The target is the ribonuclease P protein component from Pigmentibacter: MQNQTNFLIEKIENFSLFFEKARKIKTNYFLFYFQVNNSLIDSSVLKYAIISSKKGVHKRAVKRNKARRRIRHALFSVLKTFDLPSEIALDIVFMANRSVLSVTWEQLLEEISLILQKSLKEKEKGFERK

The starting nanobody, numbered sequentially along its chain: QVQLQESGGGLVQAGGSLRLSCAKSGRTGPTHIWGWFRQAPGKEREFVAAIKVSSDRQNYADSVKGRFTILRDKGMNTAYLQMNSLEPEDTAVYYCAAYEKNSKDGFLDRFWGQGTQVTVSS

Predicted structure:
């Protein structure tokens, strides 16, 4: 069996410091904000948030909640097999856009996998390659 | 439910030493990482020290390097923080953290203790 992940996953609680330093990537289904740092606990840590606004997604709360759930479930599905480097602290925020409501599950998984890989390549450019 | 109980806090004069203890009990799996954090009044909780059980690799905040040592009992559910050369700015509530691997999904779960007060007087 494949080795399972050994990292902590938490929700982001304080956004003000995050958005000051985060990088941004636009995708077809969401804006993706991220910041990569060294982990303090000798294991990888991922902190996340998923934002679903009336303007960006839909005026009805049911639709906004669906967008958040689709991103969250896709994120956790990708993370079960995703190979984070050790000692990484990755903070990420998804700002959903309405296309998340209609994208296929496979396309959503693929996009989240790709954007996570891209965020780690940005860290590698700031640190020597592993 | 995992429960963490800190002990060993108290009042100490600058230059003194304290040893904090943290016992983990309840429904518990193997500990993957032990951590110590602290929170002074009006400030955010900050990292102090961590030890990874599989390797005994230790990490420390710059403000405590050389003065604090994180320790653990091998095979036991107990960790310690030896604090030497204490300074008034070390005054804080100290929290123990334990990280366990979740058997359902393989991610880490973190558990917090209730905290123990350390006060360093000048």
């Amino acid at each position: 069996m494949q080795n399972q992940t050994n990292f902590l996953i938490e929700k982001i609680e304080n956004f003000s410091l995050f958005f000051e330093k985060a990088r941004k990537i636009k995708t077809n289904y969401f804006l993706f904000y991220f910041q990569v740092n060294n982990s303090l606990i000798d294991s990888s840590v991922l902190k996340y948030a998923i934002i679903s606004s009336k303007k960006g997604v839909h005026k009805r709360a049911v639709k906004r909640n669906k967008a958040r759930r689709r991103i969250r479930h896709a994120l956790f599905s990708v993370l079960k097999t995703f190979d984070l480097p050790s000692e990484i602290a990755l903070d990420i925020v998804f700002m959903a856009n309405r296309s998340v409501l209609s994208v296929t599950w496979e396309q959503l998984l693929e996009e989240i996998s790709l954007i996570l890989q891209k965020s780690l390549k940005e860290k590698e450019k700031g640190f020597e390659r592993k | 439910q995992v429960q963490l109980q800190e002990s060993g806090g108290g009042l100490v004069q600058a230059g003194g030493s304290l040893r904090l203890s943290c016992a983990k009990s309840g429904r518990t799996g193997p500990t993957h990482i032990w951590g110590w954090f602290r929170q002074a009044p009006g400030k955010e909780r900050e990292f102090v020290a961590a030890i990874k059980v599989s390797s005994d690799r230790q990490n420390y905040a710059d403000s405590v390097k050389g003065r604090f040592t994180i320790l653990r009992d091998k095979g036991m559910n107990t960790a310690y923080l030896q604090m030497n050369s204490l300074e008034p700015e070390d005054t804080a509530v100290y929290y123990c953290a334990a990280y366990e691997k979740n058997s359902k999904d393989g991610f880490l779960d973190r558990f917090w203790g209730q905290g123990t007060q350390v006060t360093v007087s000048s």

All structures and outcomes here come from computational prediction, and none is measured in an assay.

Would you expect Tyr99→Asp to help this binder engage the target?

Prediction: No, it should hinder engagement. In the starting design, the first reference, Tyr99 of CDR3 rests against the target's Leu8 and Ile41. The mutant has no reliable modelled placement, plausibly because a charged carboxylate suits these hydrophobic side chains poorly. Tyr99 stays.

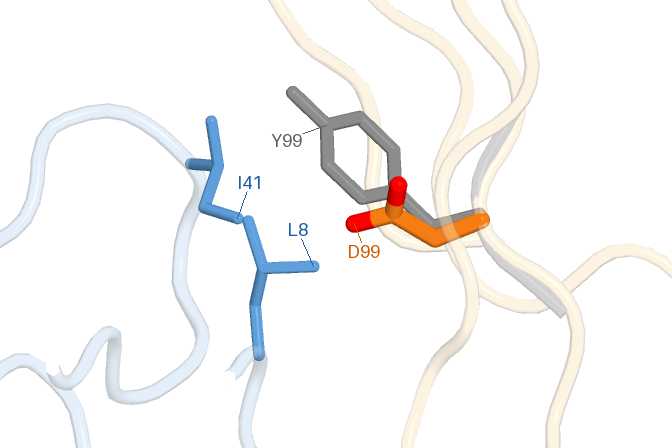
Tyr99→Asp laid onto the reference pose, with the old side chain gray, the new one orange, and target Leu8 and Ile41 blue. Each close-up shows one of several predicted models, with close polar atoms joined by dashes; only those that persist from model to model count as bonds in the text.

Does Tyr99→Ile make the binder stick better to the target?

Prediction: Yes, it improves modelled binding, and this mutant becomes the reference. Isoleucine only grazes target Leu8 and Ile41, where tyrosine packs against them. Elsewhere in CDR3, Gly106 gains a backbone hydrogen bond to target Thr5, while Lys101 loses its hydrogen bond to target Asn6. A smaller side chain that remains hydrophobic may let the loop settle more favorably.

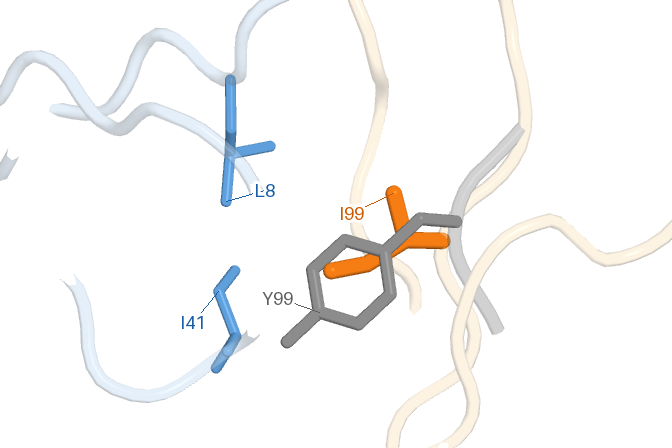
Tyr99→Ile beside target Leu8 and Ile41.

Should I worry about what Asn59→Trp does to binding?

Prediction: Yes, binding is expected to worsen greatly. Asn59 in CDR2 lightly touches target Leu40, Ile41 and Asp42, and with tryptophan the binder cannot be placed with confidence. There may be too little room for an indole ring beside this target loop. The reference keeps Asn59.

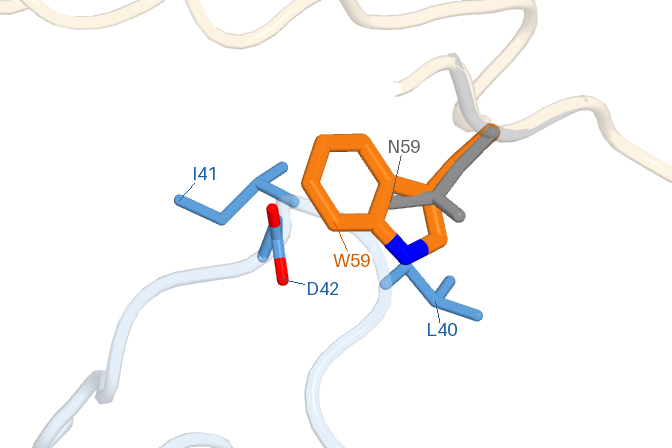
Asn59→Trp laid onto the reference pose, near target Leu40, Ile41 and Asp42.

Would you expect Arg110→Ser to help engagement?

Prediction: No, it should hinder engagement severely, so Arg110 stays. This CDR3 arginine lies against target Leu8 and forms a salt bridge with Glu10, despite the target's positive Lys47 nearby. The mutant has no dependable pose. Serine offers neither the reach nor the charge, which suggests that those contacts outweigh any repulsion from the lysine.

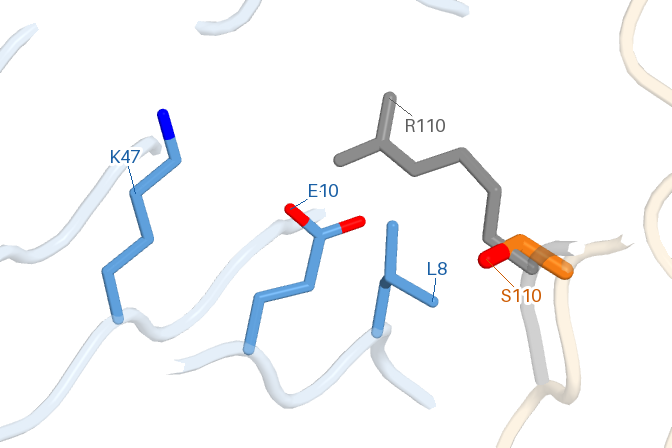
Arg110→Ser with target Leu8, Glu10 and Lys47.

In your view, does His32→Glu make the binder stick better?

Prediction: Yes, computed binding improves, and Glu32 joins the reference. Neither side chain at this CDR1 position makes steady contact with the target, and the binder's Glu44 loses its packing against target Asn14. The contacts do not explain the gain.

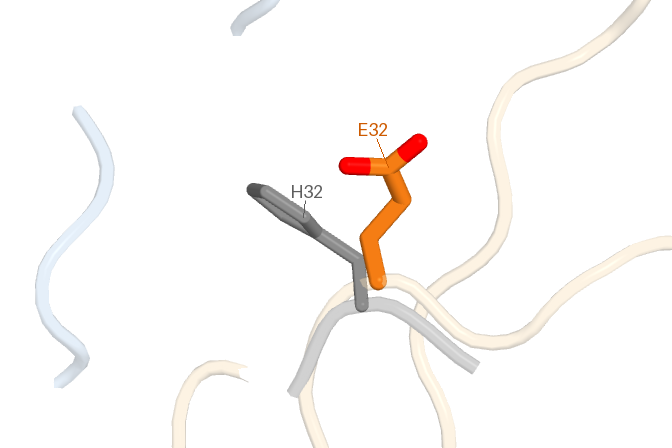
His32→Glu, with no target residue close enough to be drawn.

Is Lys101→Asn a cause for concern?

Prediction: Yes, binding is predicted to become far worse. Lys101 in CDR3 now only brushes target Asn6, yet the mutant has no convincing bound arrangement. So light a contact does not account for the loss, although lysine's length or charge might support the loop's shape. Lys101 is retained.

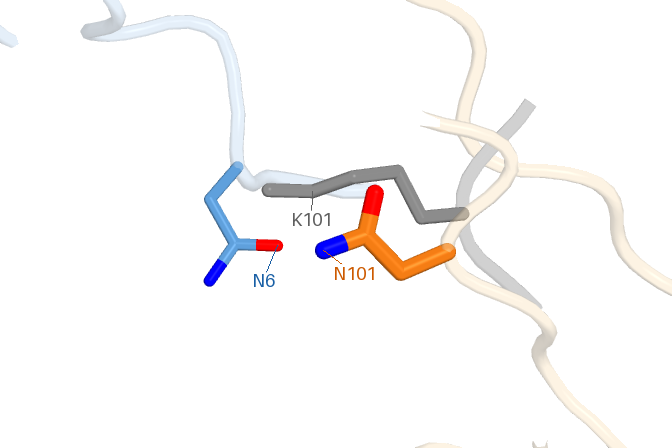
Lys101→Asn laid onto the reference pose, beside target Asn6.

Would Ile33→Phe help the binder engage its target?

Prediction: No, it should set engagement back sharply. Ile33 in CDR1 sits just within reach of target Ile41, Asp42 and Ser43. With phenylalanine the binder's placement becomes uncertain, perhaps because a rigid aromatic ring crowds this loop or the neighboring binder residues. The reference is unchanged.

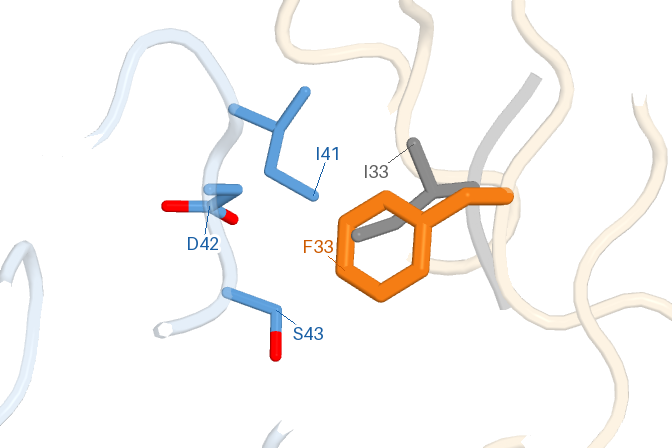
Ile33→Phe near target Ile41, Asp42 and Ser43.

Do Asn59→Met and Leu108→Met together make the binder stick better?

Prediction: No, they make modelled binding much worse, and neither is kept. In the reference, Asn59 skims target Leu40 and Asp42. Leu108 in CDR3 nestles against target Asn6, Phe7 and Leu8, with a backbone-to-backbone hydrogen bond to Phe7. The mutant lacks a reliable pose. Flexible methionine may support that pairing less well than branched leucine, but either replacement could be responsible.

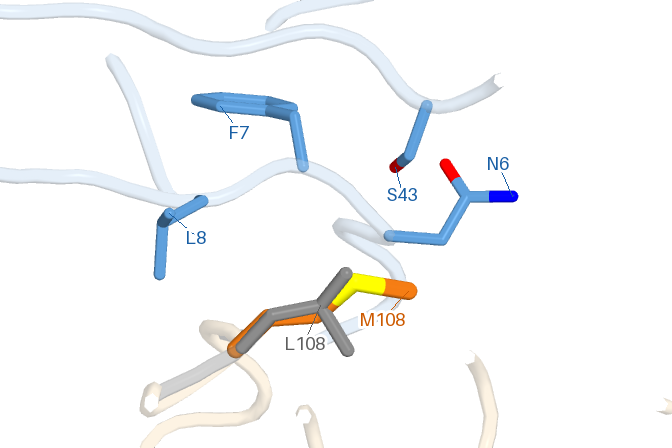
Leu108→Met with target Asn6, Phe7, Leu8 and Ser43.

Should I be worried about Asp109→Asn?

Prediction: No, it seems to leave computed binding alone. Both residues make only glancing contact with target Leu8, so the negative charge at this CDR3 position appears to matter little. With no clear gain, the reference keeps Asp109.

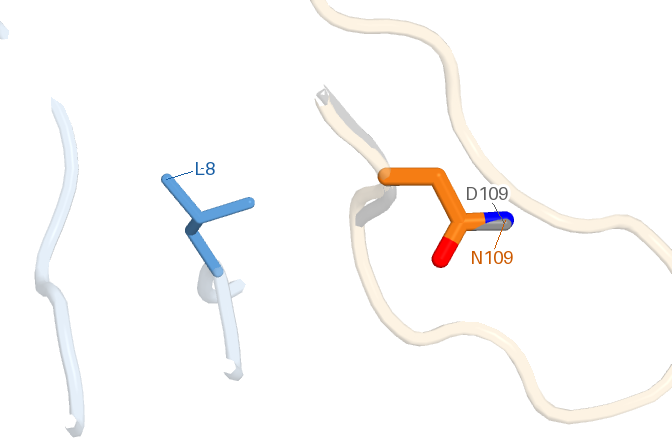
Asp109→Asn beside target Leu8.

Would you expect Lys52→Arg with Asp105→Thr to help engagement?

Prediction: Yes, the pair should help, and both enter the reference. Lys52 in CDR2 lies against target Asp42 and hydrogen-bonds to its backbone. Arginine keeps these contacts and adds a salt bridge to the same residue, as its broad guanidinium group can serve backbone and carboxylate together. Position 105 in CDR3 grazes target Thr5 before and after, while the binder's Arg110 gains packing against target Glu10. The new salt bridge is a plausible cause, though neither replacement is tested alone.

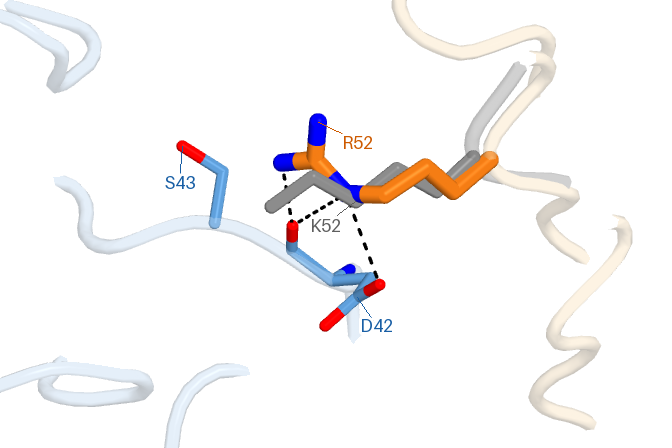
Lys52→Arg with target Asp42 and Ser43.

Does combining Ser55→Thr, Glu100→Gln and Asp109→Glu make the binder stick better?

Prediction: Yes, predicted binding improves, and all three are carried forward. Little changes locally: position 55 in CDR2 still brushes target Asp42, position 109 still brushes target Leu8, and position 100 in CDR3 has no steady contact either way. However, the binder's Ile99 now packs against target Leu8, and its Leu108 gains a backbone-to-backbone hydrogen bond with target Ile9. The combination may seat CDR3 better along this target strand, but no single replacement can take the credit.

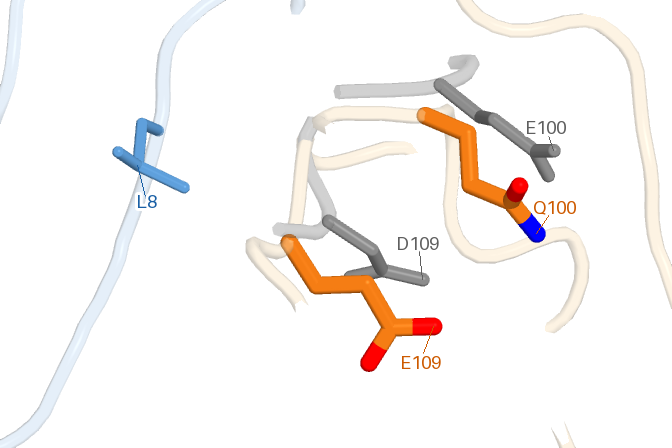
Asp109→Glu and Glu100→Gln, shown with target Leu8.

Need I worry about pairing Phe107→Leu with Leu108→Ala?

Prediction: Yes, binding is expected to fall steeply. Phe107 in CDR3 fits against target Thr5, Phe7 and Ile9 and the helix residues Phe76, Leu79 and Lys80. Leu108 covers target Asn6, Phe7 and Leu8 while its backbone pairs with Phe7 and Ile9. The mutant cannot be positioned reliably. Shrinking both side chains probably removes too much hydrophobic packing, though their shares are unknown. Both original residues stay.

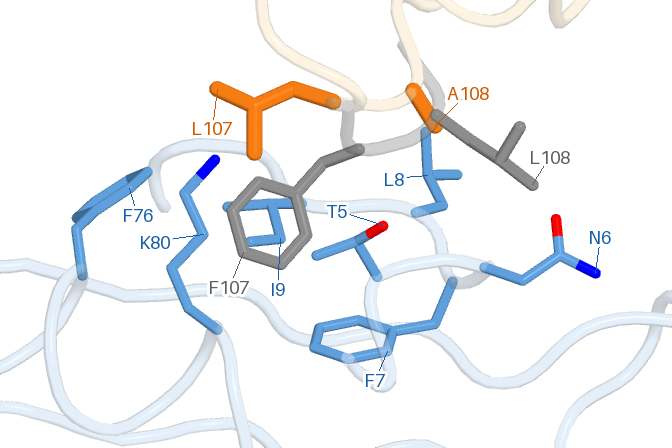
Phe107→Leu and Leu108→Ala laid onto the reference pose, among target Thr5, Asn6, Phe7, Leu8, Ile9, Phe76 and Lys80.

Would you expect Gly106→Asn to help the binder engage?

Prediction: No, modelled engagement seems unaffected. Asparagine preserves this CDR3 position's backbone hydrogen bond to target Thr5 and adds packing against that residue. There appears to be room for a side chain, but the extra contact brings no clear benefit, and Gly106 remains.

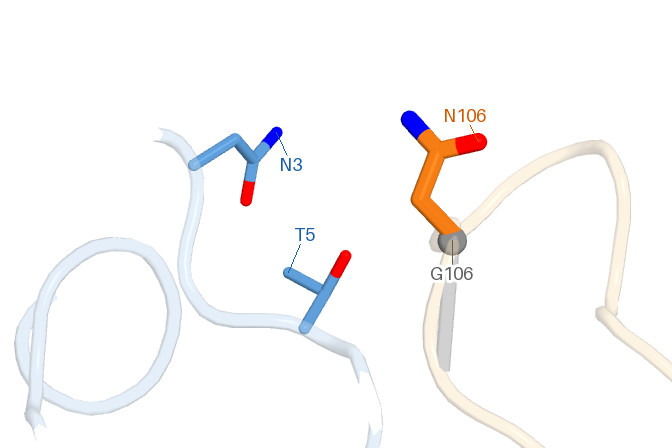
Gly106→Asn near target Asn3 and Thr5.

Does Arg52→Tyr give the binder a better hold on the target?

Prediction: No, it makes computed binding far worse. Arg52 holds target Asp42 through packing, a salt bridge and a hydrogen bond to its backbone, whereas the mutant has no trustworthy pose. Lysine and arginine both support a modelled complex here, suggesting that this acidic site favors a long, positive side chain over a neutral ring. Arg52 stays.

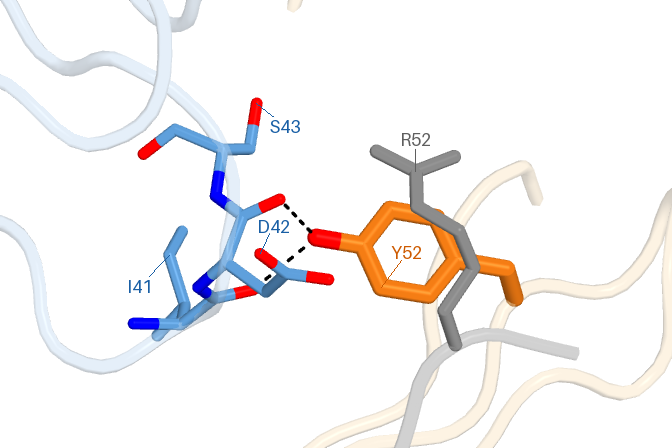
Arg52→Tyr with target Ile41, Asp42 and Ser43.

Should Ile33→Val worry me?

Prediction: Yes, binding is predicted to worsen, so the reference keeps Ile33. Valine touches target Asp42 and Ser43 lightly, as isoleucine does. The binder's Arg52 gains a hydrogen bond to target Ser43, but its Leu108 loses the backbone bond with target Ile9. Since the larger phenylalanine also fares badly, isoleucine's size may help set how the binder sits.

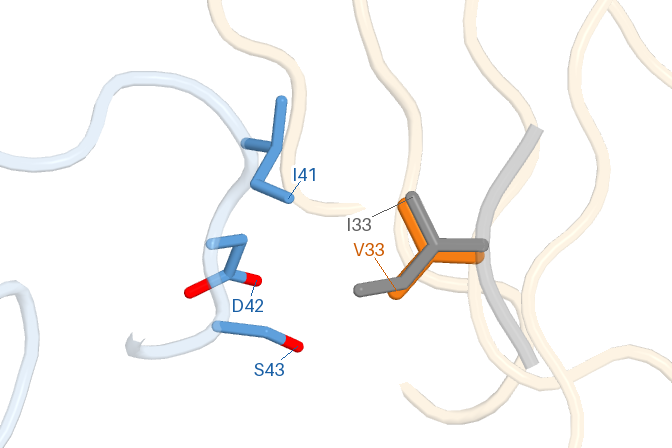
Ile33→Val near target Ile41, Asp42 and Ser43.

Would Arg57→Lys together with Ile99→Phe help engagement?

Prediction: No, the pair should hinder it, and neither is adopted. Lys57 in CDR2 keeps arginine's packing and salt bridge with target Asp42 and adds a bridge to Glu87. Phe99 reaches target Ile41 as well as Leu8. Yet the binder's framework Phe47 loses its packing against target Ile41, and Leu108 loses its backbone bond with target Ile9. A ring at 99 may unsettle the wider fit, consistent with isoleucine outperforming tyrosine, but the lysine could also contribute.

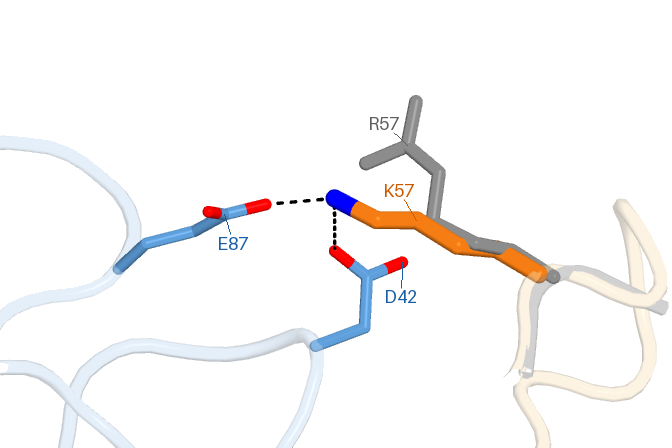
Arg57→Lys with target Asp42 and Glu87.

Do Arg52→Tyr, Phe107→Tyr and Arg110→Lys together make the binder stick better?

Prediction: No, they make predicted binding much worse, and the reference stands. Arg52 normally bridges to target Asp42, Phe107 lies between the target's strand and helix, and Arg110 contacts target Leu8 and bridges to Glu10. No dependable complex emerges for the mutant. Arg52→Tyr is very damaging by itself, so this result says little about the added hydroxyl at 107 or the shorter positive side chain at 110.

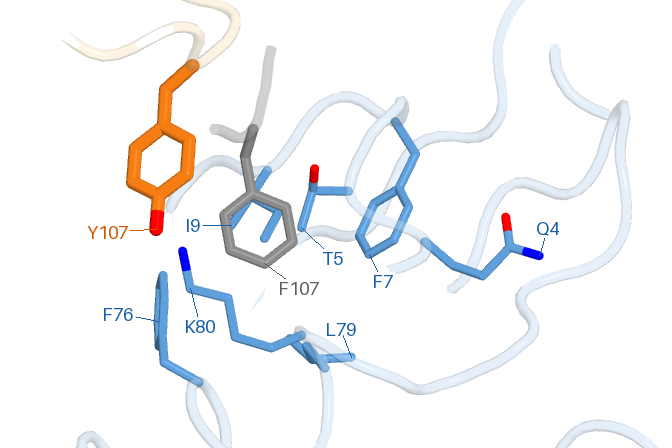
Phe107→Tyr laid onto the reference pose, among target Gln4, Thr5, Phe7, Ile9, Phe76, Leu79 and Lys80.

Which design comes out best overall?

Prediction: The last reference, which is expected to bind far better than the start and has a confidently modelled interface. It carries His32→Glu, Lys52→Arg, Ser55→Thr, Tyr99→Ile, Glu100→Gln, Asp105→Thr and Asp109→Glu.

Its sequence: QVQLQESGGGLVQAGGSLRLSCAKSGRTGPTEIWGWFRQAPGKEREFVAAIRVSTDRQNYADSVKGRFTILRDKGMNTAYLQMNSLEPEDTAVYYCAAIQKNSKTGFLERFWGQGTQVTVSS

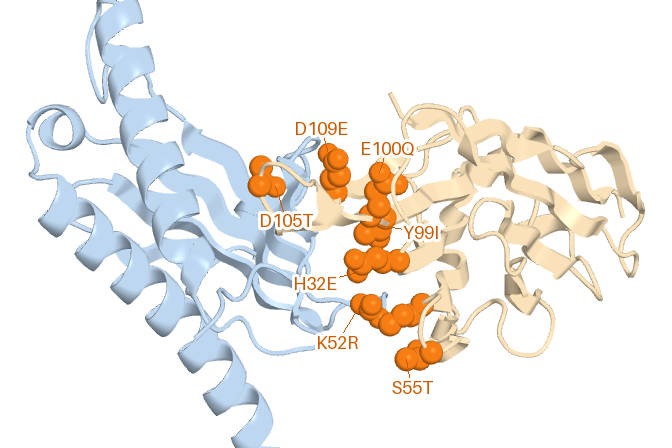
The whole final complex, with the target pale blue, the binder pale orange, and side chains that differ from the start as orange spheres.

What does this target want from a binder?

The predictions favor a CDR3 that lies along the target from Thr5 to Glu10. Binder Phe107 supplies a large hydrophobic ring reaching the target's helix, and Leu108 combines side-chain packing with backbone bonds to target Phe7 and Ile9. A branched aliphatic Ile99 meets target Leu8, and a long, positive Arg110 pairs with Glu10. Binder Thr105 and Gly106 add backbone hydrogen bonds to target Lys80 and Thr5, respectively.

At the target loop from Leu40 to Asp42, they favor positive charge beside nonpolar packing. Binder Arg52 and Arg57 both bridge to Asp42, while binder Phe47 covers target Leu40 and Ile41, and the small Ala50 also meets that isoleucine.

The predictions argue against an acid at binder position 99, aromatic rings at 33, 52 or 59, and shortening Ile33, Lys101, Arg110 or the Phe107 and Leu108 pair. Positions 106 and 109 tolerate the polar replacements tried. Even lightly touching residues can matter, and an added local contact need not improve predicted binding, particularly when backbone pairing with the target's strand is lost alongside it.